# A minibinder on the loops and strands of a PilZ domain

Greasy side chains and charged groups make different demands on a binder: the first are best covered, while the second need water or a polar partner. The site studied here, on a PilZ domain protein from Aneurinibacillus, mixed both kinds across loops, strands and a short stretch of helix. All structures and binding outcomes in this document came from computation, not measurement.

Target sequence: MQYKRQEGFRLAFPDGLAGTFRILRLEEKNVNSREGDALIHDISPKGAKFSTALDLPLYRGELEVSLHFTLYHEPFDIRGILKWQQEKMGRQVYGMTFLADSYRESELLSELKEYHKEHRQGDK

Starting binder sequence: QNMTPEEAEKYLSQFNIEELLEAYAKGSKEMREHIKARVKKIDISIDPTIEAQFFIADVDKQQ

Folding the sequences together gives this model.
Amino acid sequence: MQYKRQEGFRLAFPDGLAGTFRILRLEEKNVNSREGDALIHDISPKGAKFSTALDLPLYRGELEVSLHFTLYHEPFDIRGILKWQQEKMGRQVYGMTFLADSYRESELLSELKEYHKEHRQGDK
Amino acid sequence: QNMTPEEAEKYLSQFNIEELLEAYAKGSKEMREHIKARVKKIDISIDPTIEAQFFIADVDKQQ
Repeated sequence: MQYKRQEGFRLAFPDGLAGTFRILRLEEKNVNSREGDALIHDISPKGAKFSTALDLPLYRGELEVSLHFTLYHEPFDIRGILKWQQEKMGRQVYGMTFLADSYRESELLSELKEYHKEHRQGDK
Repeated sequence: QNMTPEEAEKYLSQFNIEELLEAYAKGSKEMREHIKARVKKIDISIDPTIEAQFFIADVDKQQ
């Protein structure tokens, strides 16, 4: 019974973690956009939820983006596929699944756990 | 002015993407909402679609 444990760890950022994103590809077409601002709401070892002002065209096909953020001193720049989109308060919220070959999952997990340990919210 | 969505669509359907974005930068708050709706519907390649979203976000920040 390992599937749920791999998918279950998720670090939430109630005030959001500032980051950026870049659009890399729609279907077969490479897109080299500039960076957009992202507010990251949660991160797991395999994906993230973030918001932006941009209304990206997920209905046109598979959208690959890169997400850039720093938890400690080392930046992460992880590629992933946008899986869903929700409009909230005039902004767009996206769910993103990371592409395994773009990052080291064990490094991300280790940093998420250390961040959680040092930035506990509401547990006490 | 107070255009209906149908009146706005008819009016704006005559514009290409460059004209829509120029009108966005100069337009009233109401006209900007109509233009955003049109930009979502216009059938153009992905690069201009993405560039349009960035342009719109830039204008919104400055105004």

The 63-residue binder met the target mainly through helix 4, the end of helix 3 and the loop between them. Each round changed binder residues in the template, the best design up to that point, and was compared with it.

## Helix 2 and the approach to helix 4

Round 1 changed Leu21 to Met in helix 2, where the leucine had no steady target contact. The change was predicted to improve binding and entered the template. Met21 also stayed clear of the target, and binder Ile50 lost its packing on target Pro57, so the contacts did not explain the gain.

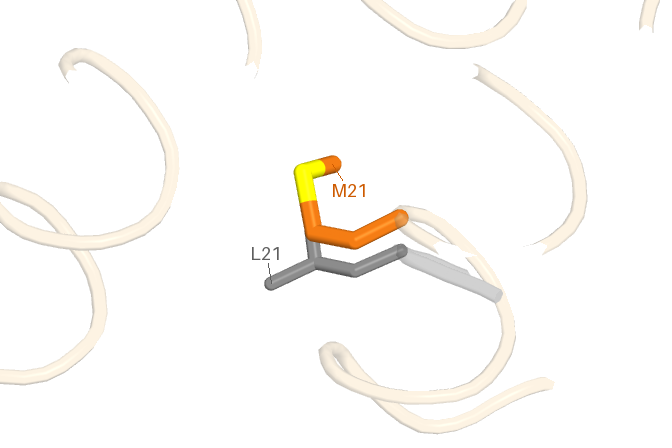
Leu21 to Met, with no target residue near enough to draw; close-ups show old side chains in gray, new ones in orange and target residues in blue. Throughout, dashed lines are the polar contacts of just the one model drawn; a bond that most other predictions lack is treated as absent in the text.

Round 2 changed Glu18 to Asp in helix 2, with Lys41 to Arg and Ile42 to Pro in the loop. Of the old residues, only Ile42 reached the target, grazing its Arg60. The set was computed to be strongly unfavorable. The variant could not be placed reliably on the target, leaving the cause open.

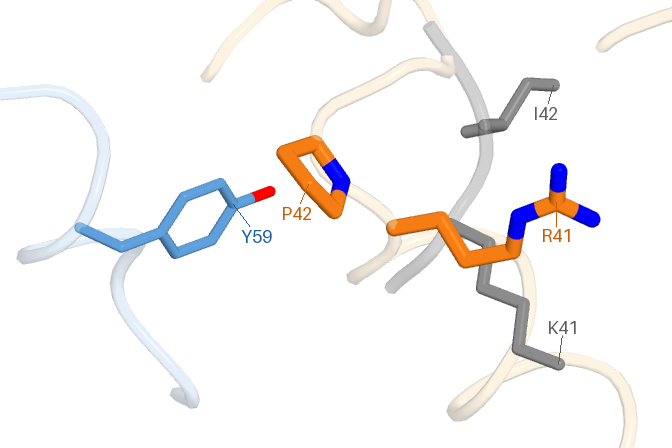
Ile42 to Pro and Lys41 to Arg near target Tyr59, with the variant overlaid on the earlier pose.

Round 3 changed Lys40 to Tyr, Ile44 to Tyr and Gln53 to Met. Lys40, in helix 3, had packed and formed a salt bridge with target Asp55, and made a backbone hydrogen bond to target Tyr59. Loop residue Ile44 had a backbone hydrogen bond to target Arg60. Gln53, in helix 4, had rested on target Leu54 and Asp55, hydrogen-bonding to the latter's backbone. The variant came out far behind in the prediction, with no trustworthy binding arrangement. Losing polar partners around target Asp55 may have contributed, as may the added bulk.

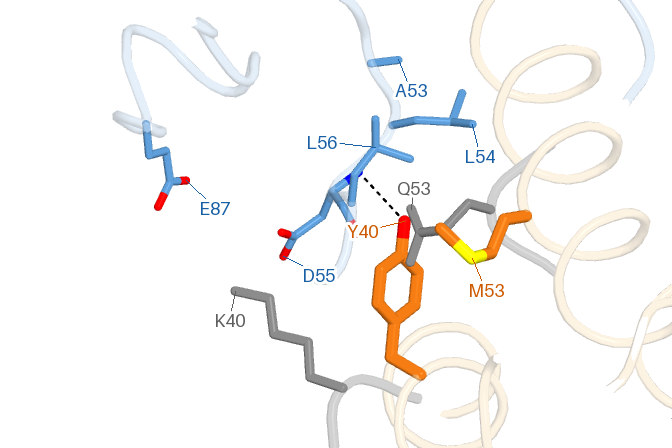
Lys40 to Tyr and Gln53 to Met, with target Ala53, Leu54, Asp55, Leu56 and Glu87.

Round 4 changed Ala25 to Ser in helix 2, Ile35 to Val in helix 3 and Pro48 to Asn in helix 4. None had been in steady contact with the target. Together they were predicted to stabilize the complex, and all joined the template. The new residues likewise stayed off the target, but binder Thr49 now packed on target Pro57. Replacing the neighboring proline might have let helix 4 settle differently, though no change was isolated.

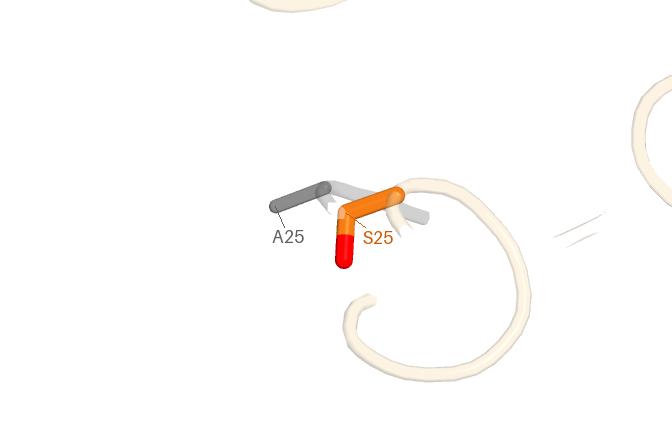
Ala25 to Ser, with no target residue close enough to show.

## Helix 4 and the adjoining loop

Round 5 changed Ile44 to Asp, Gln53 to Met and Asp58 to Glu. Ile44 and Gln53 had bonded near target Arg60 and Asp55 as before, while Asp58, in helix 4, had a salt bridge to target Arg34. These changes were predicted to impair binding severely. Asp44 kept the backbone bond, but Met53 only brushed the target and Glu58 made no steady contact. Binder Glu51 took over the pairing with target Arg34, and binder Lys61 lost its bridge to target Asp37. Matching charge alone apparently did not preserve this polar network.

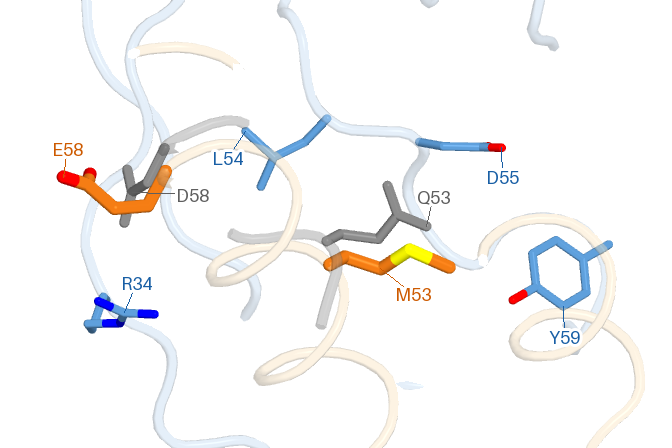
Gln53 to Met and Asp58 to Glu, with target Arg34, Leu54, Asp55 and Tyr59.

Round 6 changed only Thr49 to Val. The threonine had packed on target Pro57 and hydrogen-bonded to target Arg60. The swap was predicted to be very harmful, and no dependable pose emerged. Valine has a similar shape but no hydroxyl, suggesting that this template relied on the bond to target Arg60.

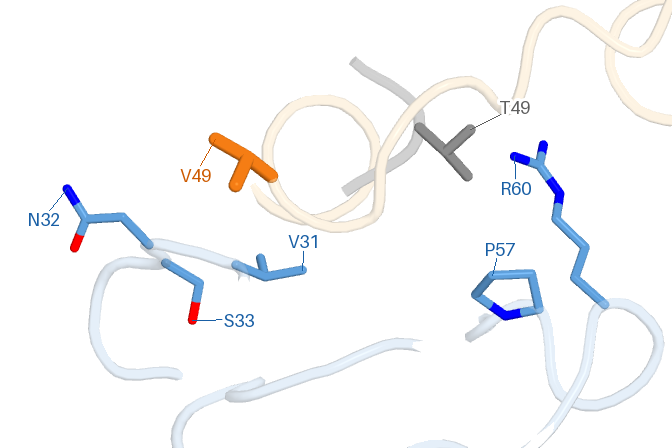
Thr49 to Val overlaid on the earlier pose, with target Val31, Asn32, Ser33, Pro57 and Arg60.

Round 7 changed Ile42 to Tyr, Gln53 to His and Phe54 to Asp. Ile42 had no steady contact, Gln53 lay on target Leu54 and Asp55, and Phe54, in helix 4, covered target Arg34, Glu35, Gly36 and Leu54. The combination was predicted to destabilize the complex greatly, and its placement was uncertain. Trading a broad aromatic ring for a small acid beside a leucine was a plausible cause, though not tested alone.

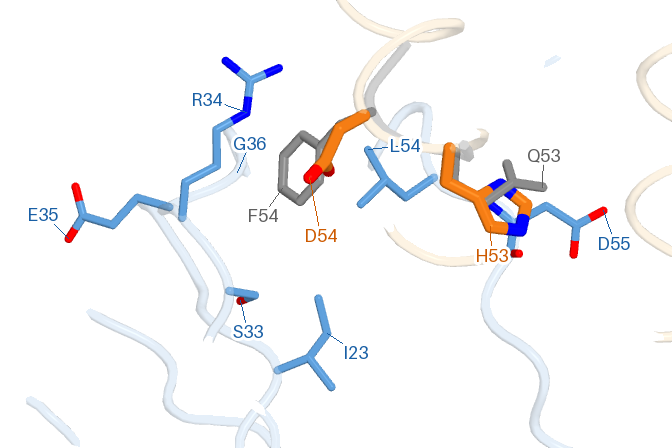
Phe54 to Asp and Gln53 to His overlaid on the earlier pose, with target Ile23, Ser33 to Gly36, Leu54 and Asp55.

Round 8 changed Ile44 to Phe and, in helix 4, Ile50 to Met and Ala57 to Leu. Ile44 had its backbone bond to target Arg60, Ile50 sat on target Ile23 and Val31, and Ala57 skimmed target Ala53 and Leu54. The prediction put this variant well behind. Phe44 retained the bond, Met50 packed on target Ile23 and Leu56, and Leu57 met target Leu54. However, binder Lys40 lost its backbone bond to target Tyr59, and Thr49 left target Pro57. The larger or longer side chains may have disturbed the seating of the binder.

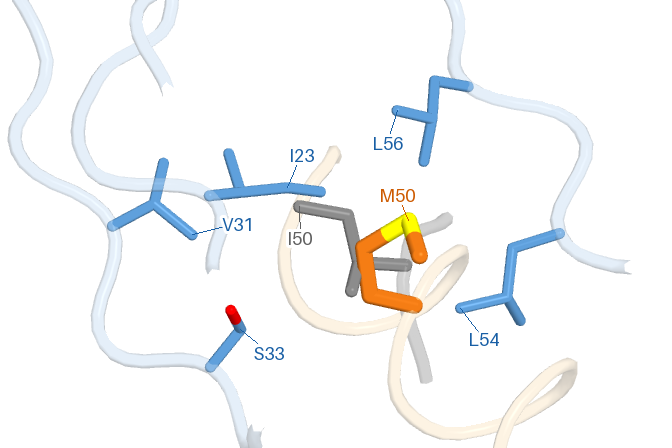
Ile50 to Met, with target Ile23, Val31, Ser33, Leu54 and Leu56.

Round 9 changed Val39 to Ile in helix 3, with Ile46 to Val and Asp47 to Ile in helix 4. Val39 had no steady contact, Ile46 lay against target Leu26, Val31 and Pro57, and Asp47 lightly touched target Val31 and Asn32. The result was computed to be highly unfavorable, without a credible pose. Shortening Ile46 could have left that hydrophobic patch poorly covered.

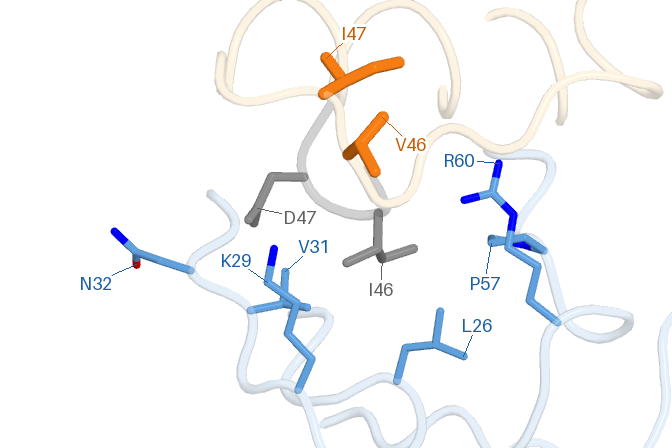
Ile46 to Val and Asp47 to Ile overlaid on the earlier pose, with target Leu26, Lys29, Val31, Asn32, Pro57 and Arg60.

Round 10 changed Lys41 to Arg, Ile42 to Pro and Thr49 to Val. Neither loop residue had a steady contact, while Thr49 engaged target Pro57 and Arg60. This variant came out ahead in the prediction and became the template. Arg41 made a backbone hydrogen bond to target Arg60, Pro42 grazed that residue, and Val49 packed on target Pro57. Binder Lys40 traded its backbone bond to target Tyr59 for packing, and Ile50 regained target Pro57 as Ile46 left it and target Val31.

The reshaped loop may have supplied a substitute for the threonine's bond, which would explain why valine fared differently in round 6. The loop pair was itself context-dependent, having also appeared in round 2, alongside Asp18 on an earlier template.

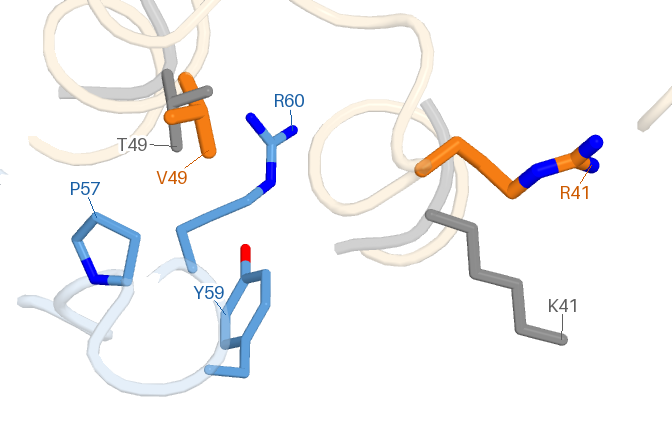
Thr49 to Val and Lys41 to Arg, with target Pro57, Tyr59 and Arg60.

Round 11 changed Arg41 to Asn, Asp47 to Ile and Ala57 to Gln. Arg41 had its backbone bond to target Arg60, Asp47 now formed a salt bridge with target Lys29, and Ala57 packed on target Leu54. A large impairment of binding was predicted, and the binder found no convincing placement. Isoleucine cannot pair with a lysine's charge, which was one possible reason among several.

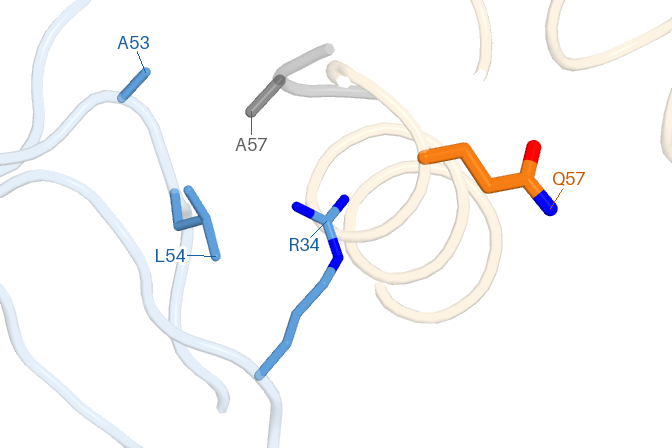
Ala57 to Gln overlaid on the earlier pose, with target Arg34, Ala53 and Leu54.

Round 12 changed Arg41 to Lys, Ile46 to Val and Lys61 to Pro. Arg41 had bonded to target Arg60, Ile46 had packed on target Leu26 and Lys29, and Lys61, late in helix 4, had bridged to target Asp37. The changes were predicted to be severely destabilizing. The binder shifted, and none of the new residues held a steady contact. Valine has less reach, and proline both removes the charge and disrupts helices, so the grip may have loosened at both ends of helix 4.

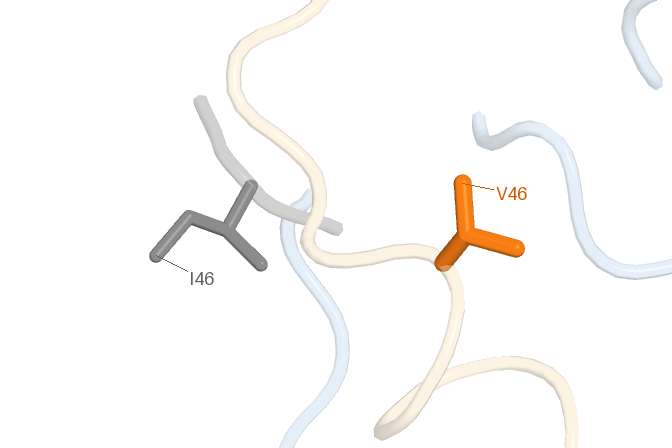
Ile46 to Val, with the old binder overlaid on the new pose and no target residue near enough to draw.

## The contacts around target Leu54, Asp55 and Tyr59

Round 13 changed Lys10 to Glu in helix 1, Lys40 to Glu and Ala57 to Gln. Lys10 had no steady contact, Lys40 bridged to target Asp55 and packed on target Tyr59, and Ala57 met target Leu54. The variant fell far behind in the prediction. Glu40 made a backbone bond to target Tyr59 but brought its negative charge close to target Asp55, where repulsion was likely. Gln57 packed on target Ala53 and Leu54, while binder Ile46 and Ile50 lost packing on target Lys29 and Pro57, respectively.

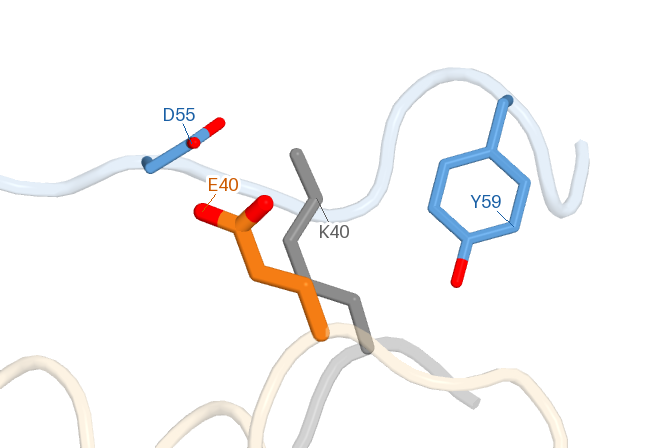
Lys40 to Glu, with target Asp55 and Tyr59.

Round 14 changed Ile50 to Leu, Ala57 to Asp and Asp58 to Asn. Ile50 had covered target Ile23, Val31 and Pro57, Ala57 had met target Leu54, and Asp58 had paired with target Arg34. This set was computed to be markedly unfavorable. Leu50 kept the same partners, but neutral Asn58 lost the salt bridge, and Asp57 pressed against target Ala53 and Leu54. A missing ion pair and an acid on nonpolar surface were both reasonable suspects.

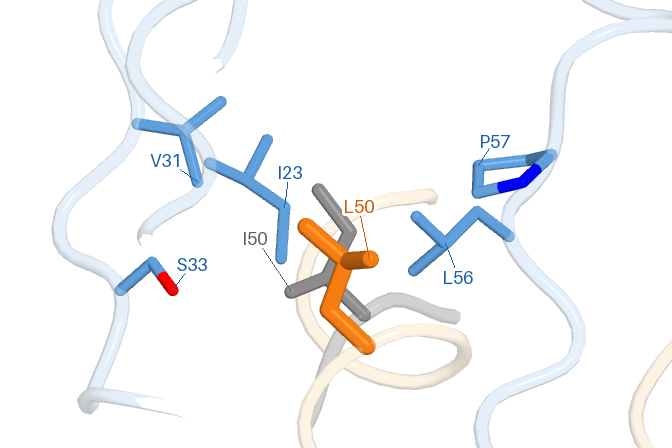
Ile50 to Leu, with target Ile23, Val31, Ser33, Leu56 and Pro57.

Round 15 changed Lys40 to Glu alone, replacing the residue that bridged to target Asp55 and packed on target Tyr59. It was predicted to be harmful. Glu40 again bonded through the backbone to target Tyr59 and sat near target Asp55, supporting the idea of repulsion. The loss was smaller than in round 13, so Glu10, Gln57 or both had probably added to that one.

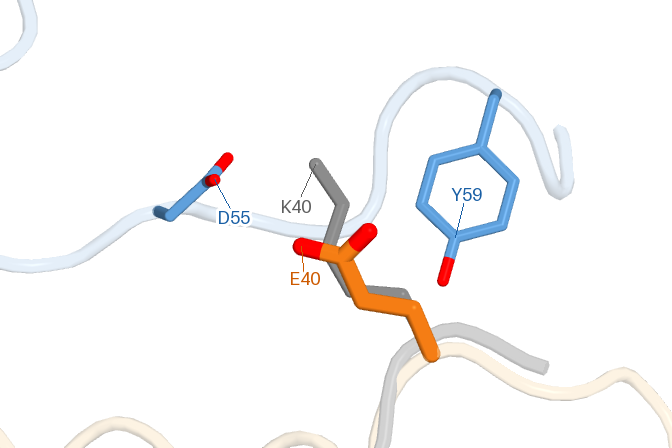
The single change Lys40 to Glu, beside target Asp55 and Tyr59.

Round 16 changed Gln53 to Tyr, Ala57 to Asp and Asp58 to Tyr. Gln53 had packed on target Leu54 and Asp55, Ala57 on target Leu54, and Asp58 had bridged to target Arg34. Binding was predicted to be greatly impaired. Tyr53 kept only target Asp55, Asp57 lay against target Leu54, Tyr58 had no steady partner, and binder Arg41 lost its bond to target Arg60. As in round 14, a misplaced acid and a lost bridge offered a possible explanation.

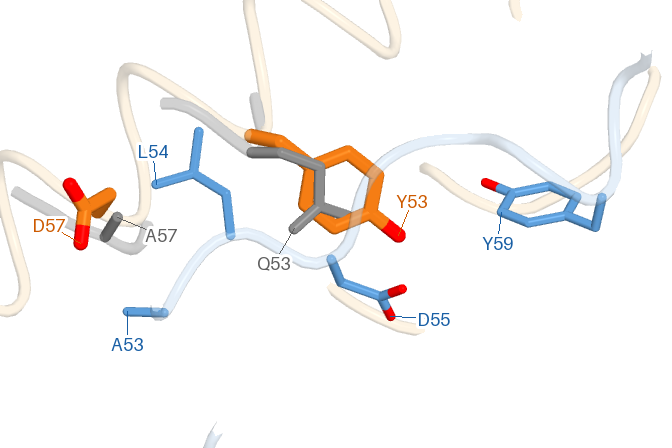
Gln53 to Tyr and Ala57 to Asp, with target Ala53, Leu54, Asp55 and Tyr59.

Round 17 changed Lys40 to Leu, where the lysine had engaged target Asp55 and Tyr59. The change was predicted to be harmless but no real gain, and the template was kept. Leu40 packed on target Asp55 and made a backbone bond to target Tyr59, while binder Gln53 recovered its bond to the target Asp55 backbone. The salt bridge thus seemed replaceable, and the penalty for glutamate probably came from its negative charge.

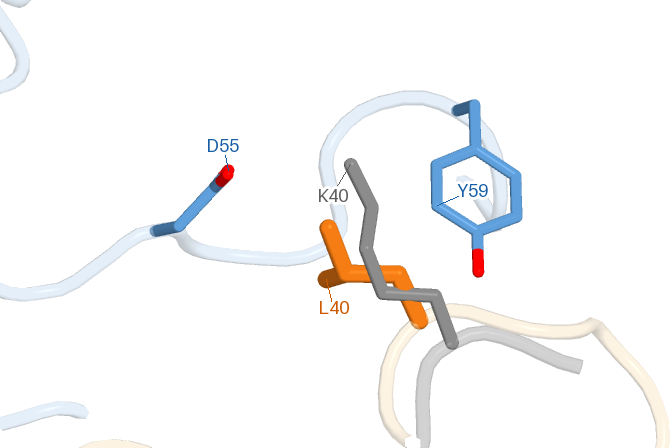
Lys40 to Leu, with target Asp55 and Tyr59.

Round 18 changed Arg41 to Lys, at the position with a backbone bond to target Arg60. The variant came out about level in the prediction and was not adopted. Lys41 only brushed target Arg60, so that bond appeared dispensable, weakening the explanation offered for round 10. The loss in round 12 more likely involved Val46, Pro61 or both.

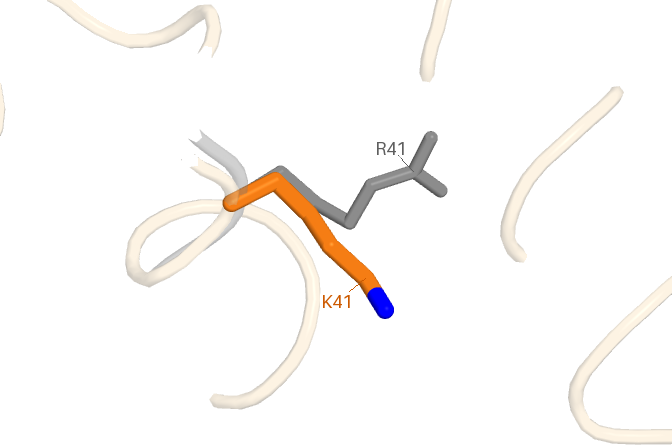
Arg41 to Lys, with no target residue close enough to show.

## The interface as a whole

The best design was the template from round 10, carrying Met21, Ser25, Val35, Arg41, Pro42, Asn48 and Val49. It came out far ahead of the start in the prediction, with a confidently modelled interface.

Final binder sequence: QNMTPEEAEKYLSQFNIEELMEAYSKGSKEMREHVKARVKRPDISIDNVIEAQFFIADVDKQQ

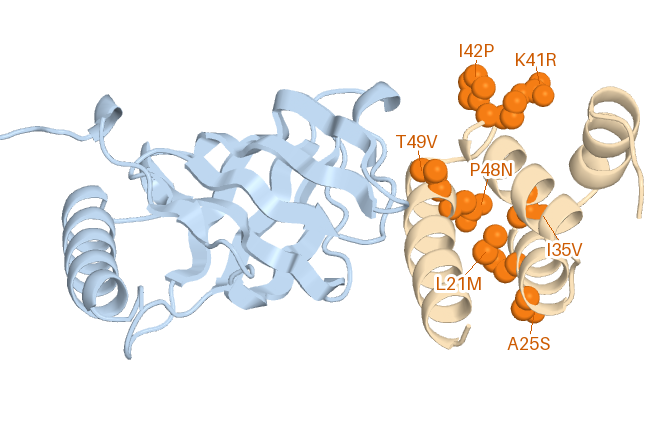
The final complex, with the target in pale blue, the binder in pale orange and side chains that differ from the start as orange spheres.

The predictions favored a hydrophobic face on binder helix 4. Ile46 lay on target Leu26 and Lys29, Val49 on target Pro57, and Ile50 on target Ile23, Val31 and Pro57. The ring of Phe54 covered target Ser33 to Gly36 and Leu54, with Gln53 and a small Ala57 also against target Leu54. Around this face, the favored design paired binder Asp47 with target Lys29, Asp58 with target Arg34 and Lys61 with target Asp37, while the loop made backbone bonds to target Arg60. Apart from position 49, these helix 4 residues were varied only in groups, so their individual weight remained uncertain.

At binder position 40, beside target Asp55, the predictions accepted lysine or leucine and disfavored glutamate. Position 41 took arginine or lysine. Valine at 49 was favored only alongside the altered loop, and otherwise the threonine hydroxyl appeared necessary. The predictions argued against combinations that shortened Ile46, replaced Gln53 or Phe54, enlarged or charged Ala57, or removed the acids at 47 and 58.